The binder in this study covered a surface of helices and loops on the ascorbate-specific PTS system EIIA component from Lacrimispora. That surface mixed greasy side chains with histidines, other polar groups and exposed backbone.

The target sequence was: MSIINEKCIALRLDASDAQEGIVKAGQVLLQEGYIRQEYIDAMLKNFEKNGPYFAIAPGFAMPHARPEDGVIQSGISLITLKTPVPFGSSNDPVKLIMALATSSDNEHLEFMTKIAGILGKEQVIERLYQCMTADEAMSIINND

The starting binder, a nanobody, was: EVQLVESGGGLVQAGGSLRLSCVASGITSSLILAAWYRQPPGNERDWVATIFITTTIYADSVKGRFTVSRDNAKNTLYLQMNSLEPEDTATYYCWDWASIIWGQGTLVTVSS

This is the structural model for those sequences.
């Protein structure tokens, strides 16, 4: 089962800073009806309050907020940045951002399990970063 | 409300070992995606390691020396630190991704 809608993949985007990267990752979900604007606002507030806690691996950030912060339905987005940007983390610069929205505990665990499987793939962050099409990214995400 | 409490820090000689613990309490968090960070004196908080279900990822500076693990029954995250060096001196924080909270930190001092 694919956890990502092909329309939620946007590659080689421009972002001048971490905040713009978070906004663009969230806008992909907003545009496809997964979240309300307040979810993006909440992700930015979490970043401001807690620092770059969601930069969880070299080059990779996974911003999120809580279900009550505006999730319509569970989904993830994947974006890559044409120019990697600093988030203020030792994992900088960030070049791959995966925004996660989940509406229930069961879906949360399901999505987390699938994402963990993706992150366990050999050199997956670099492989995804090099993708030029959503089909390429989907192939990496869905193949064992 | 979810709370994270780190423990196990202290003074240790270079070359020594420590095991840090982070106990999660409150409504939900199982530390499914969790991380250790450290803040050296006078410096920014640096990422140390992430555990994501069964996948573990480490900062280059600690690979081979530090091991992260989790005991789901006790809602506890561990950081085993071996071959400690003075550069590992820092306040160590655990962090739970789902609940978006930090612990209070535990100080590790490595003396030469």

Residues were numbered sequentially along each chain, without an antibody numbering scheme. All structures and mutation effects came from computer prediction, and nothing was measured. Each trial was compared with the best design up to that point, the parent.

## Trial 1: T55V

We began in the binder's CDR2, where Thr55 hydrogen-bonded to the backbone of target Ala116. With T55V, predicted affinity was higher. Valine gave up that bond and rested against Ala116 and Gly120, a nonpolar stretch of helix that probably suited a methyl better than a hydroxyl. This design became the parent.

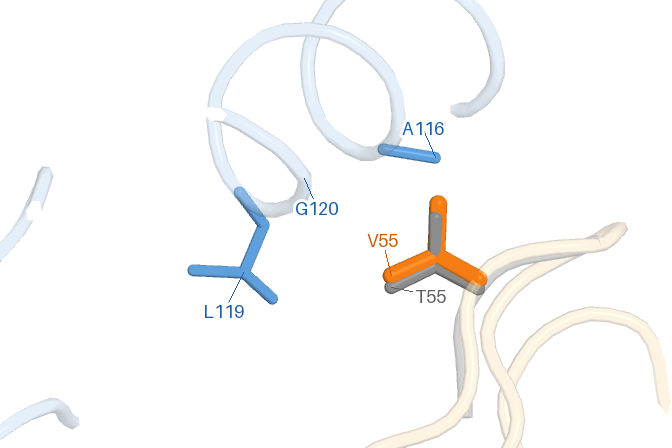
T55V near target Ala116, Leu119 and Gly120, with the old side chain gray, the new one orange and target residues blue. Throughout, dashed lines are the polar contacts of just the one model drawn; a bond that most other predictions lack is treated as absent in the text.

## Trial 2: F52V and W97R

Next came two of the binder's aromatics. Phe52 in CDR2 lay against target Met62, Met112, Ile115, Ala116 and Leu119. Trp97 in CDR3 touched Met62, His64, Leu100, His108 and Met112, and hydrogen-bonded to the Met62 backbone. Computed binding fell sharply, so the parent stayed. The complex could not be placed reliably, and neither mutation could be singled out.

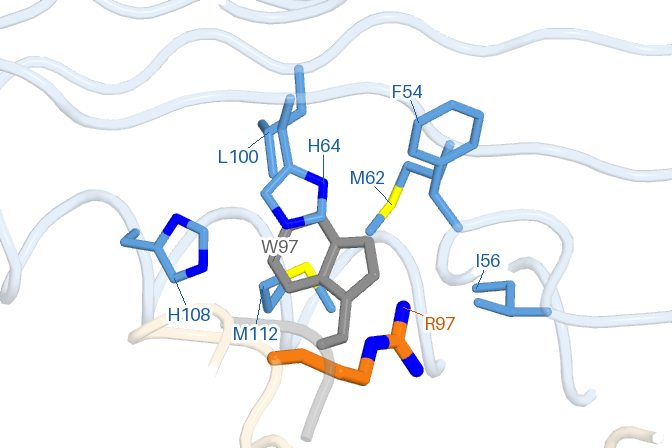
W97R with target Met62, His64, Leu100, His108 and Met112.

## Trial 3: F52V and A98Y

Here F52V was paired with A98Y in CDR3, whose alanine only grazed target His64 and His108. Computed binding went up, and both mutations were carried forward. Val52 retained just Ala116, while Tyr98 reached Arg66, Asp105 and His108, hydrogen-bonding to Asp105 and, through its backbone, to Arg66. Tyrosine's ring and hydroxyl plausibly suited this polar patch, though neither mutation was tested alone.

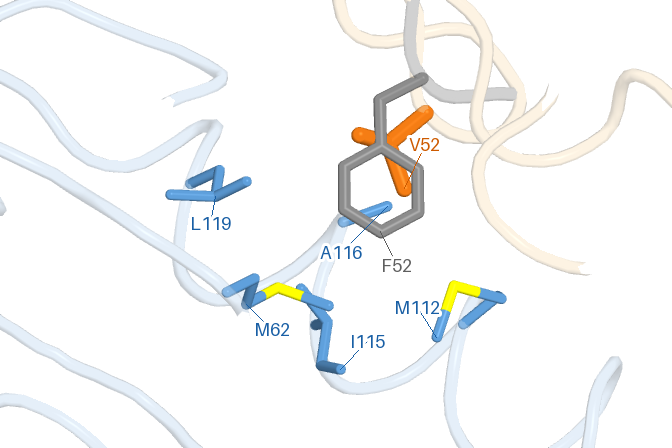
F52V beside target Met62, Met112, Ile115, Ala116 and Leu119.

## Trial 4: W97R

Now W97R came by itself, replacing the ring that sat among the target's methionines and histidines. Predicted affinity was much lower, and the parent stood. Arginine hydrogen-bonded to target Thr102, His108 and the Ala65 backbone, but left Met62 and Met112, while binder Tyr98 lost Asp105. In this setting, the new bonds apparently could not repay those losses.

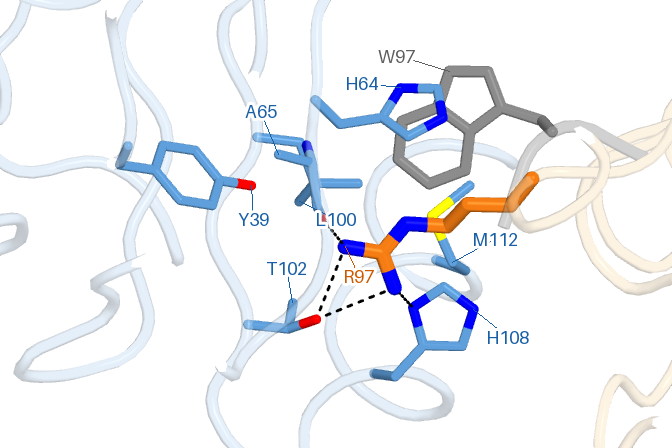
W97R with target His64, Ala65, Leu100, Thr102, His108 and Met112.

## Trial 5: W97S and Y98N

This pair shrank binder Trp97 together with Tyr98, the partner of target Arg66, Asp105 and His108. Computed binding went down, and neither mutation was kept. Ser97 held only a backbone hydrogen bond to His64, and Asn98 merely brushed Arg66 and His108. Both were probably too short to cover the patch.

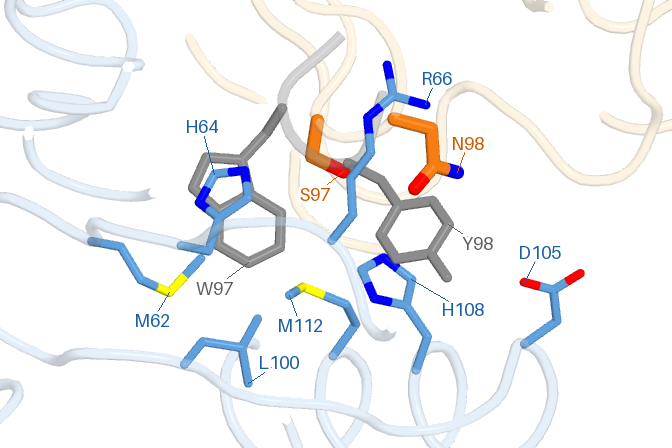
W97S and Y98N near target Met62, His64, Arg66, Asp105 and His108.

## Trial 6: S30N

Ser30, in the binder's CDR1, had no lasting contact with the target. S30N brought a much lower predicted affinity and was dropped. Asparagine made no lasting contact either. Elsewhere, binder Leu33 lost target Ile56 and binder Ile100 lost target Asn50, but the contacts did not explain so large an effect.

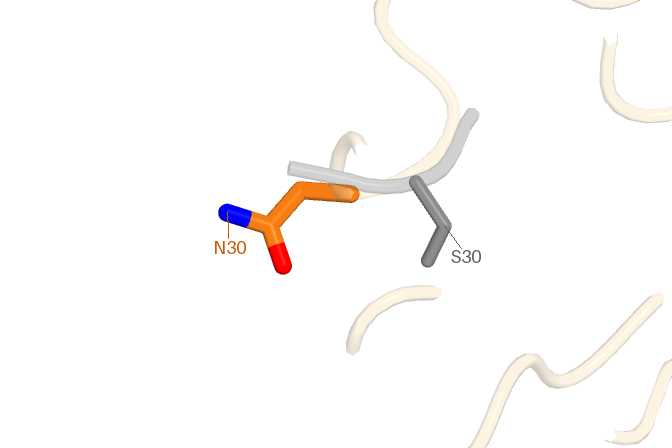
S30N, with no target residue close enough to be drawn.

## Trial 7: L33N, Y98M and S99G

Leu33 in CDR1 touched target Ile56, Met62 and Met112. It changed along with Tyr98, beside target Arg66 and Asp105, and Ser99, which had no steady partner. Computed binding went down steeply, leaving the parent in place. Asn33 kept only Met112, Met98 lost the hydrogen bond to Asp105, and Gly99 skimmed Arg66. Poorer packing, the missing bond or a looser loop could each have contributed.

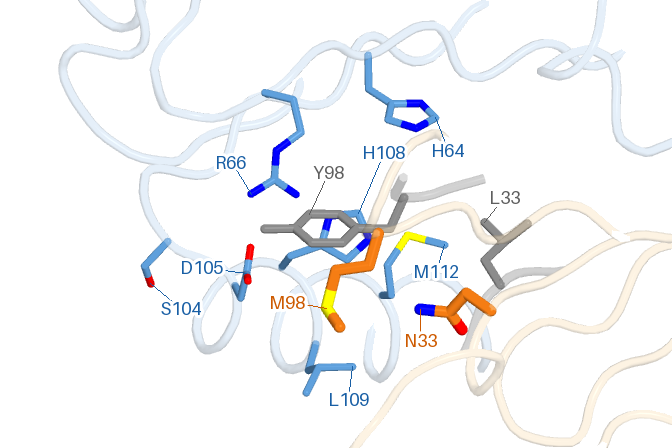
Y98M and L33N with target Arg66, Asp105, His108, Leu109 and Met112.

## Trial 8: L33T

L33T alone altered the binder's contact with target Ile56, Met62 and Met112. Predicted affinity was lower, so leucine stayed. Threonine reached only Met112, suggesting that a shorter, more polar side chain served this greasy spot less well.

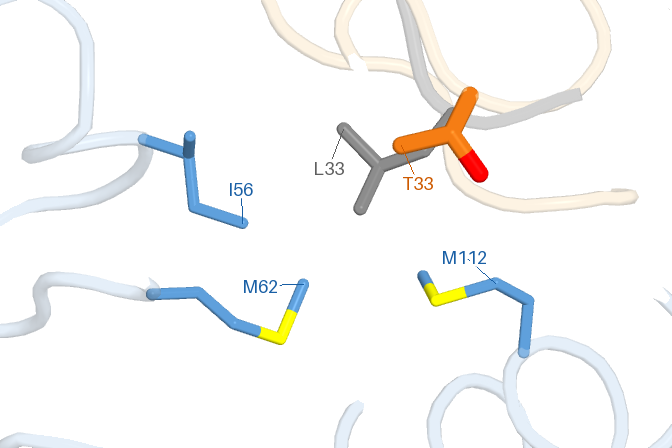
L33T beside target Ile56, Met62 and Met112.

## Trial 9: V52I, W97Q and I100E

On the binder, Val52 touched target Ala116, Trp97 filled its site by His64, and Ile100 in CDR3 met Asn46, Asn50, Phe54 and His64. Changing all three left computed binding about level, and the parent was retained. Ile52 added Met112 and Ile115, Gln97 hydrogen-bonded to His64 and His108, and Glu100 hydrogen-bonded to Asn46. Those gains may have offset the packing lost at positions 97 and 100.

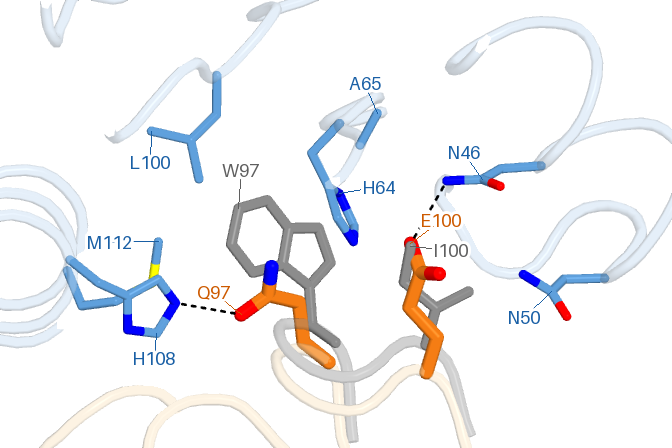
W97Q and I100E with target Asn46, Asn50, His64 and His108.

## Trial 10: V52M, W97L and Y98N

Again Val52, on target Ala116, changed with Trp97, this time joined by Tyr98, on target Arg66 and Asp105. Predicted affinity was far lower, and the set was discarded. Met52 recovered the partners of the original phenylalanine, but Leu97 and Asn98 made only glancing contact. Extra CDR2 packing seemingly could not replace the hold of CDR3.

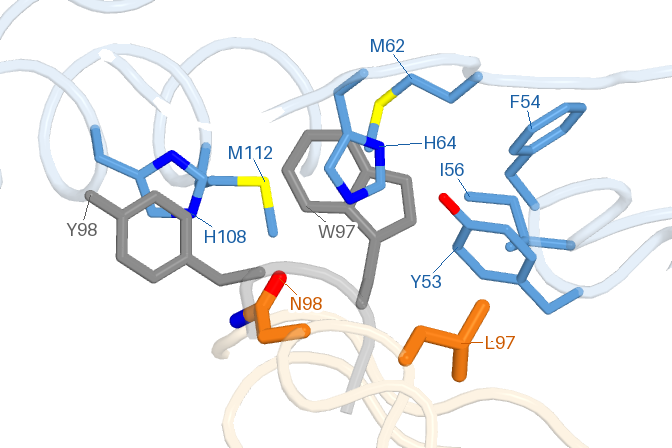
W97L and Y98N near target Tyr53, Phe54, Ile56, His64 and His108.

## Trial 11: L33M

Methionine then replaced binder Leu33 against target Ile56, Met62 and Met112. Computed binding went down, and the parent was unchanged. Met33 kept the same partners, although binder Trp47 lost its backbone hydrogen bond to target Ser90. Leucine's particular shape may have mattered as well as its greasiness.

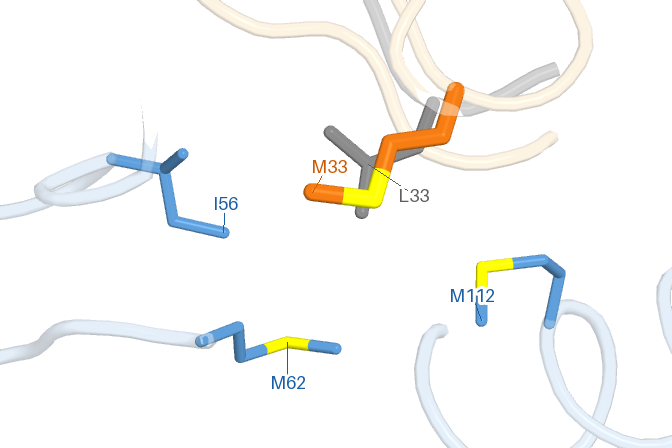
L33M beside target Ile56, Met62 and Met112.

## Trial 12: T28A, V52R and V55F

Thr28 in CDR1 had no regular partner, whereas Val52 touched target Ala116, and Val55 touched Ala116, Leu119 and Gly120. Together these mutations sent computed binding far down, and none was kept. No dependable pose emerged. Charge and bulk against a nonpolar helix were plausible causes, but could not be separated.

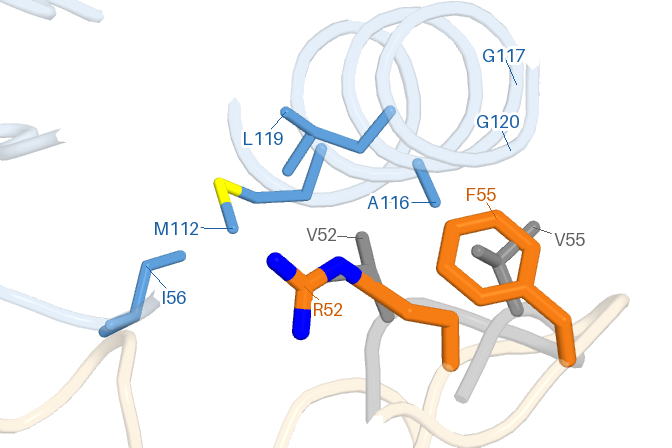
V55F and V52R near target Met112, Ala116, Leu119 and Gly120.

## Trial 13: I32D, I53V and W97R

Ile32 in CDR1 lay against target Leu109 and Met112, and Ile53 in CDR2 against Met112, Thr113 and Ala116. Both changed along with Trp97, still beside target Met62 and His64. Predicted affinity was much higher, and this became the parent.

Asp32 kept Met112, Val53 kept Met112 and Ala116, and Arg97 met His64 and hydrogen-bonded to Thr102. In the framework, binder Tyr37 gained a hydrogen bond to the backbone of target Pro52. W97R alone had sharply lowered computed binding, so one or both companions mattered, perhaps by letting the binder settle differently.

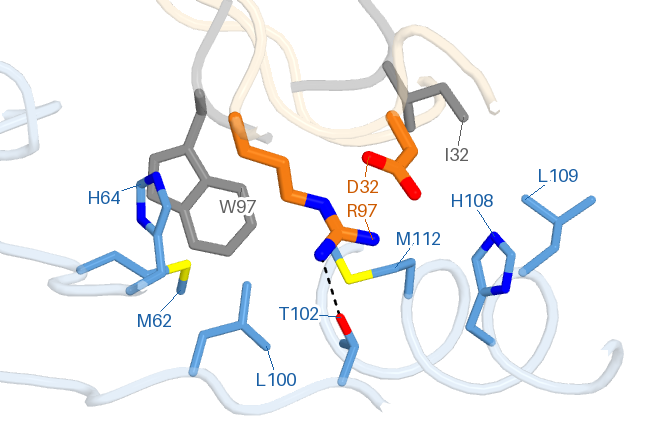
W97R and I32D with target His64, Thr102, Leu109 and Met112.

## Trial 14: V53N

Binder Val53 sat on target Met112 and Ala116. With asparagine there, computed binding dropped a long way, so valine remained. Asn53 traded that packing for a hydrogen bond to Thr113, and binder Tyr37 lost its bond to target Pro52. This helix face appeared to prefer a nonpolar partner.

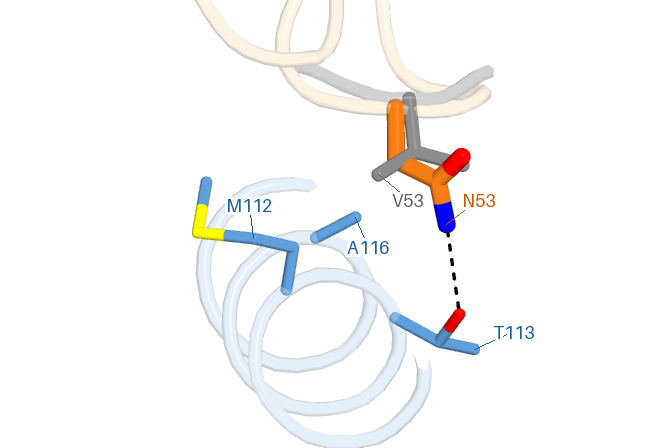
V53N near target Met112, Thr113 and Ala116.

## Trial 15: R97T

R97T shortened the binder side chain that touched target His64 and hydrogen-bonded to Thr102. A far lower predicted affinity followed, and arginine was kept. Threonine held His64 but fell short of Thr102, while binder Tyr37 lost its bonds to the backbone of target Pro52, Tyr53 and Ala55. Arginine's reach may have steadied the whole pose.

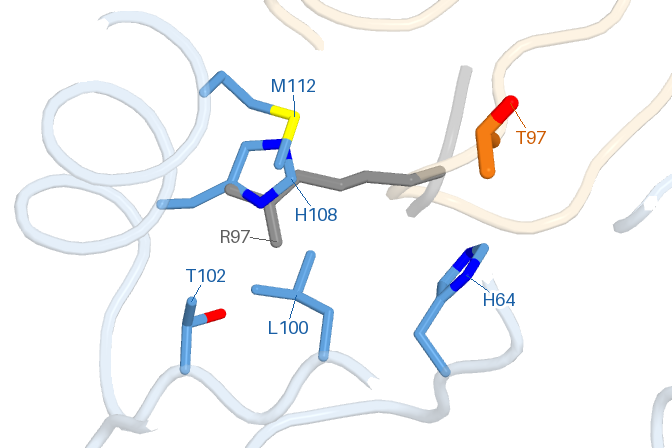
R97T with target His64, Leu100, Thr102 and His108.

## Trial 16: Y98V, S99I and I100P

In this parent, binder Tyr98 lay against target Arg66 and Pro67 and hydrogen-bonded to Thr102, while Ser99 and Ile100 only brushed Arg66. Computed binding went down heavily, and the parent stayed. Val98 and Ile99 found no stable partners, Pro100 grazed target Asn50, and binder Tyr37 again lost its backbone partners. Removing the tyrosine or stiffening the loop with proline could have been responsible.

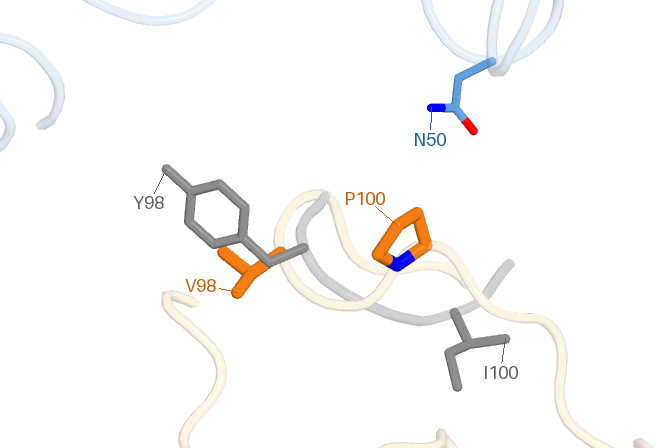
Y98V and I100P near target Asn50, with the old binder laid onto the new pose.

## Trial 17: I57P

Ile57, in the binder's CDR2, rested on target Ala57. For I57P, predicted affinity was much lower, and isoleucine was retained. Proline still touched Ala57, though binder Tyr37 lost its bond to target Pro52. The local contacts explained little, but proline, rigid and lacking a backbone NH, may have distorted the binder.

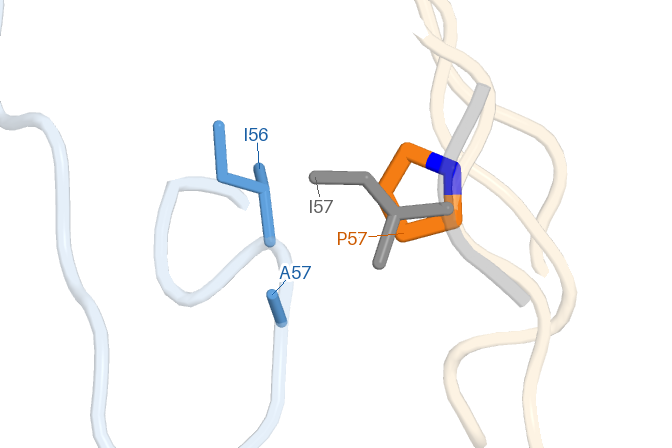
I57P beside target Ile56 and Ala57.

## Trial 18: L33H

Binder Leu33 now only skimmed target Ile56, Met62, His64, Leu100 and Met112. With L33H, computed binding fell steeply, and the mutation was set aside. No trustworthy pose was found. Histidine's polar ring may have fitted poorly in this largely greasy space.

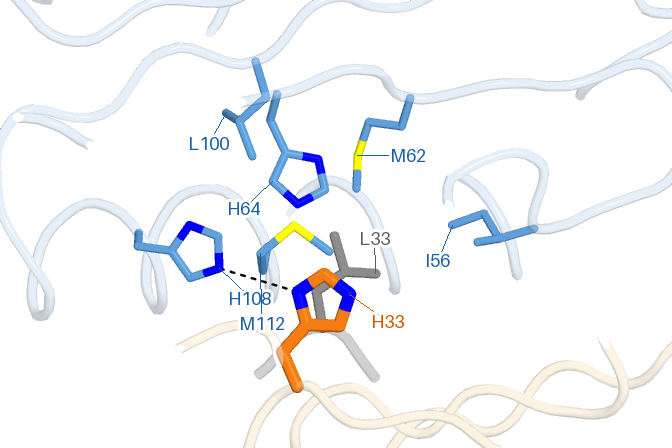
L33H with target Ile56, Met62, His64, Leu100, His108 and Met112.

## What the target wanted

The best design came from trial 13 and carried I32D, F52V, I53V, T55V, W97R and A98Y. Its interface was confidently modelled, and its predicted affinity was far higher than at the start.

Its sequence was: EVQLVESGGGLVQAGGSLRLSCVASGITSSLDLAAWYRQPPGNERDWVATIVVTVTIYADSVKGRFTVSRDNAKNTLYLQMNSLEPEDTATYYCWDRYSIIWGQGTLVTVSS

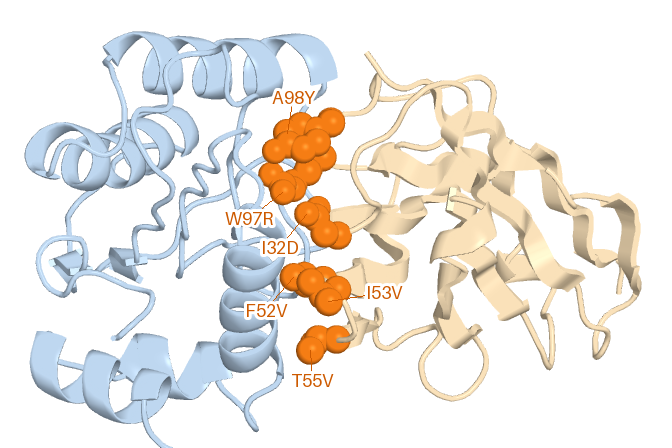
The whole final complex, with the target pale blue, the binder pale orange and side chains that differ from the start as orange spheres.

Against the target helix from Met112 to Gly120, the predictions favored compact nonpolar side chains, with valines at binder positions 52, 53 and 55. Near target His64, Arg66 and Thr102, they favored reach and hydrogen bonding, supplied by binder Tyr98 and Arg97, though arginine was favored only alongside Asp32 and Val53. Leucine outdid every replacement tried at binder position 33.

The binder's unmutated Tyr37, Trp47, Thr50, Trp95 and Trp102 held the target stretch from Asn50 to Pro58, mostly through aromatic packing and hydrogen bonds to its backbone. Several large drops in computed binding coincided with Tyr37 losing such bonds.

The predictions argued against asparagine at binder positions 30 and 53, proline at 57, and short side chains at 97 and 98. They also warned against judging a mutation apart from its neighbors.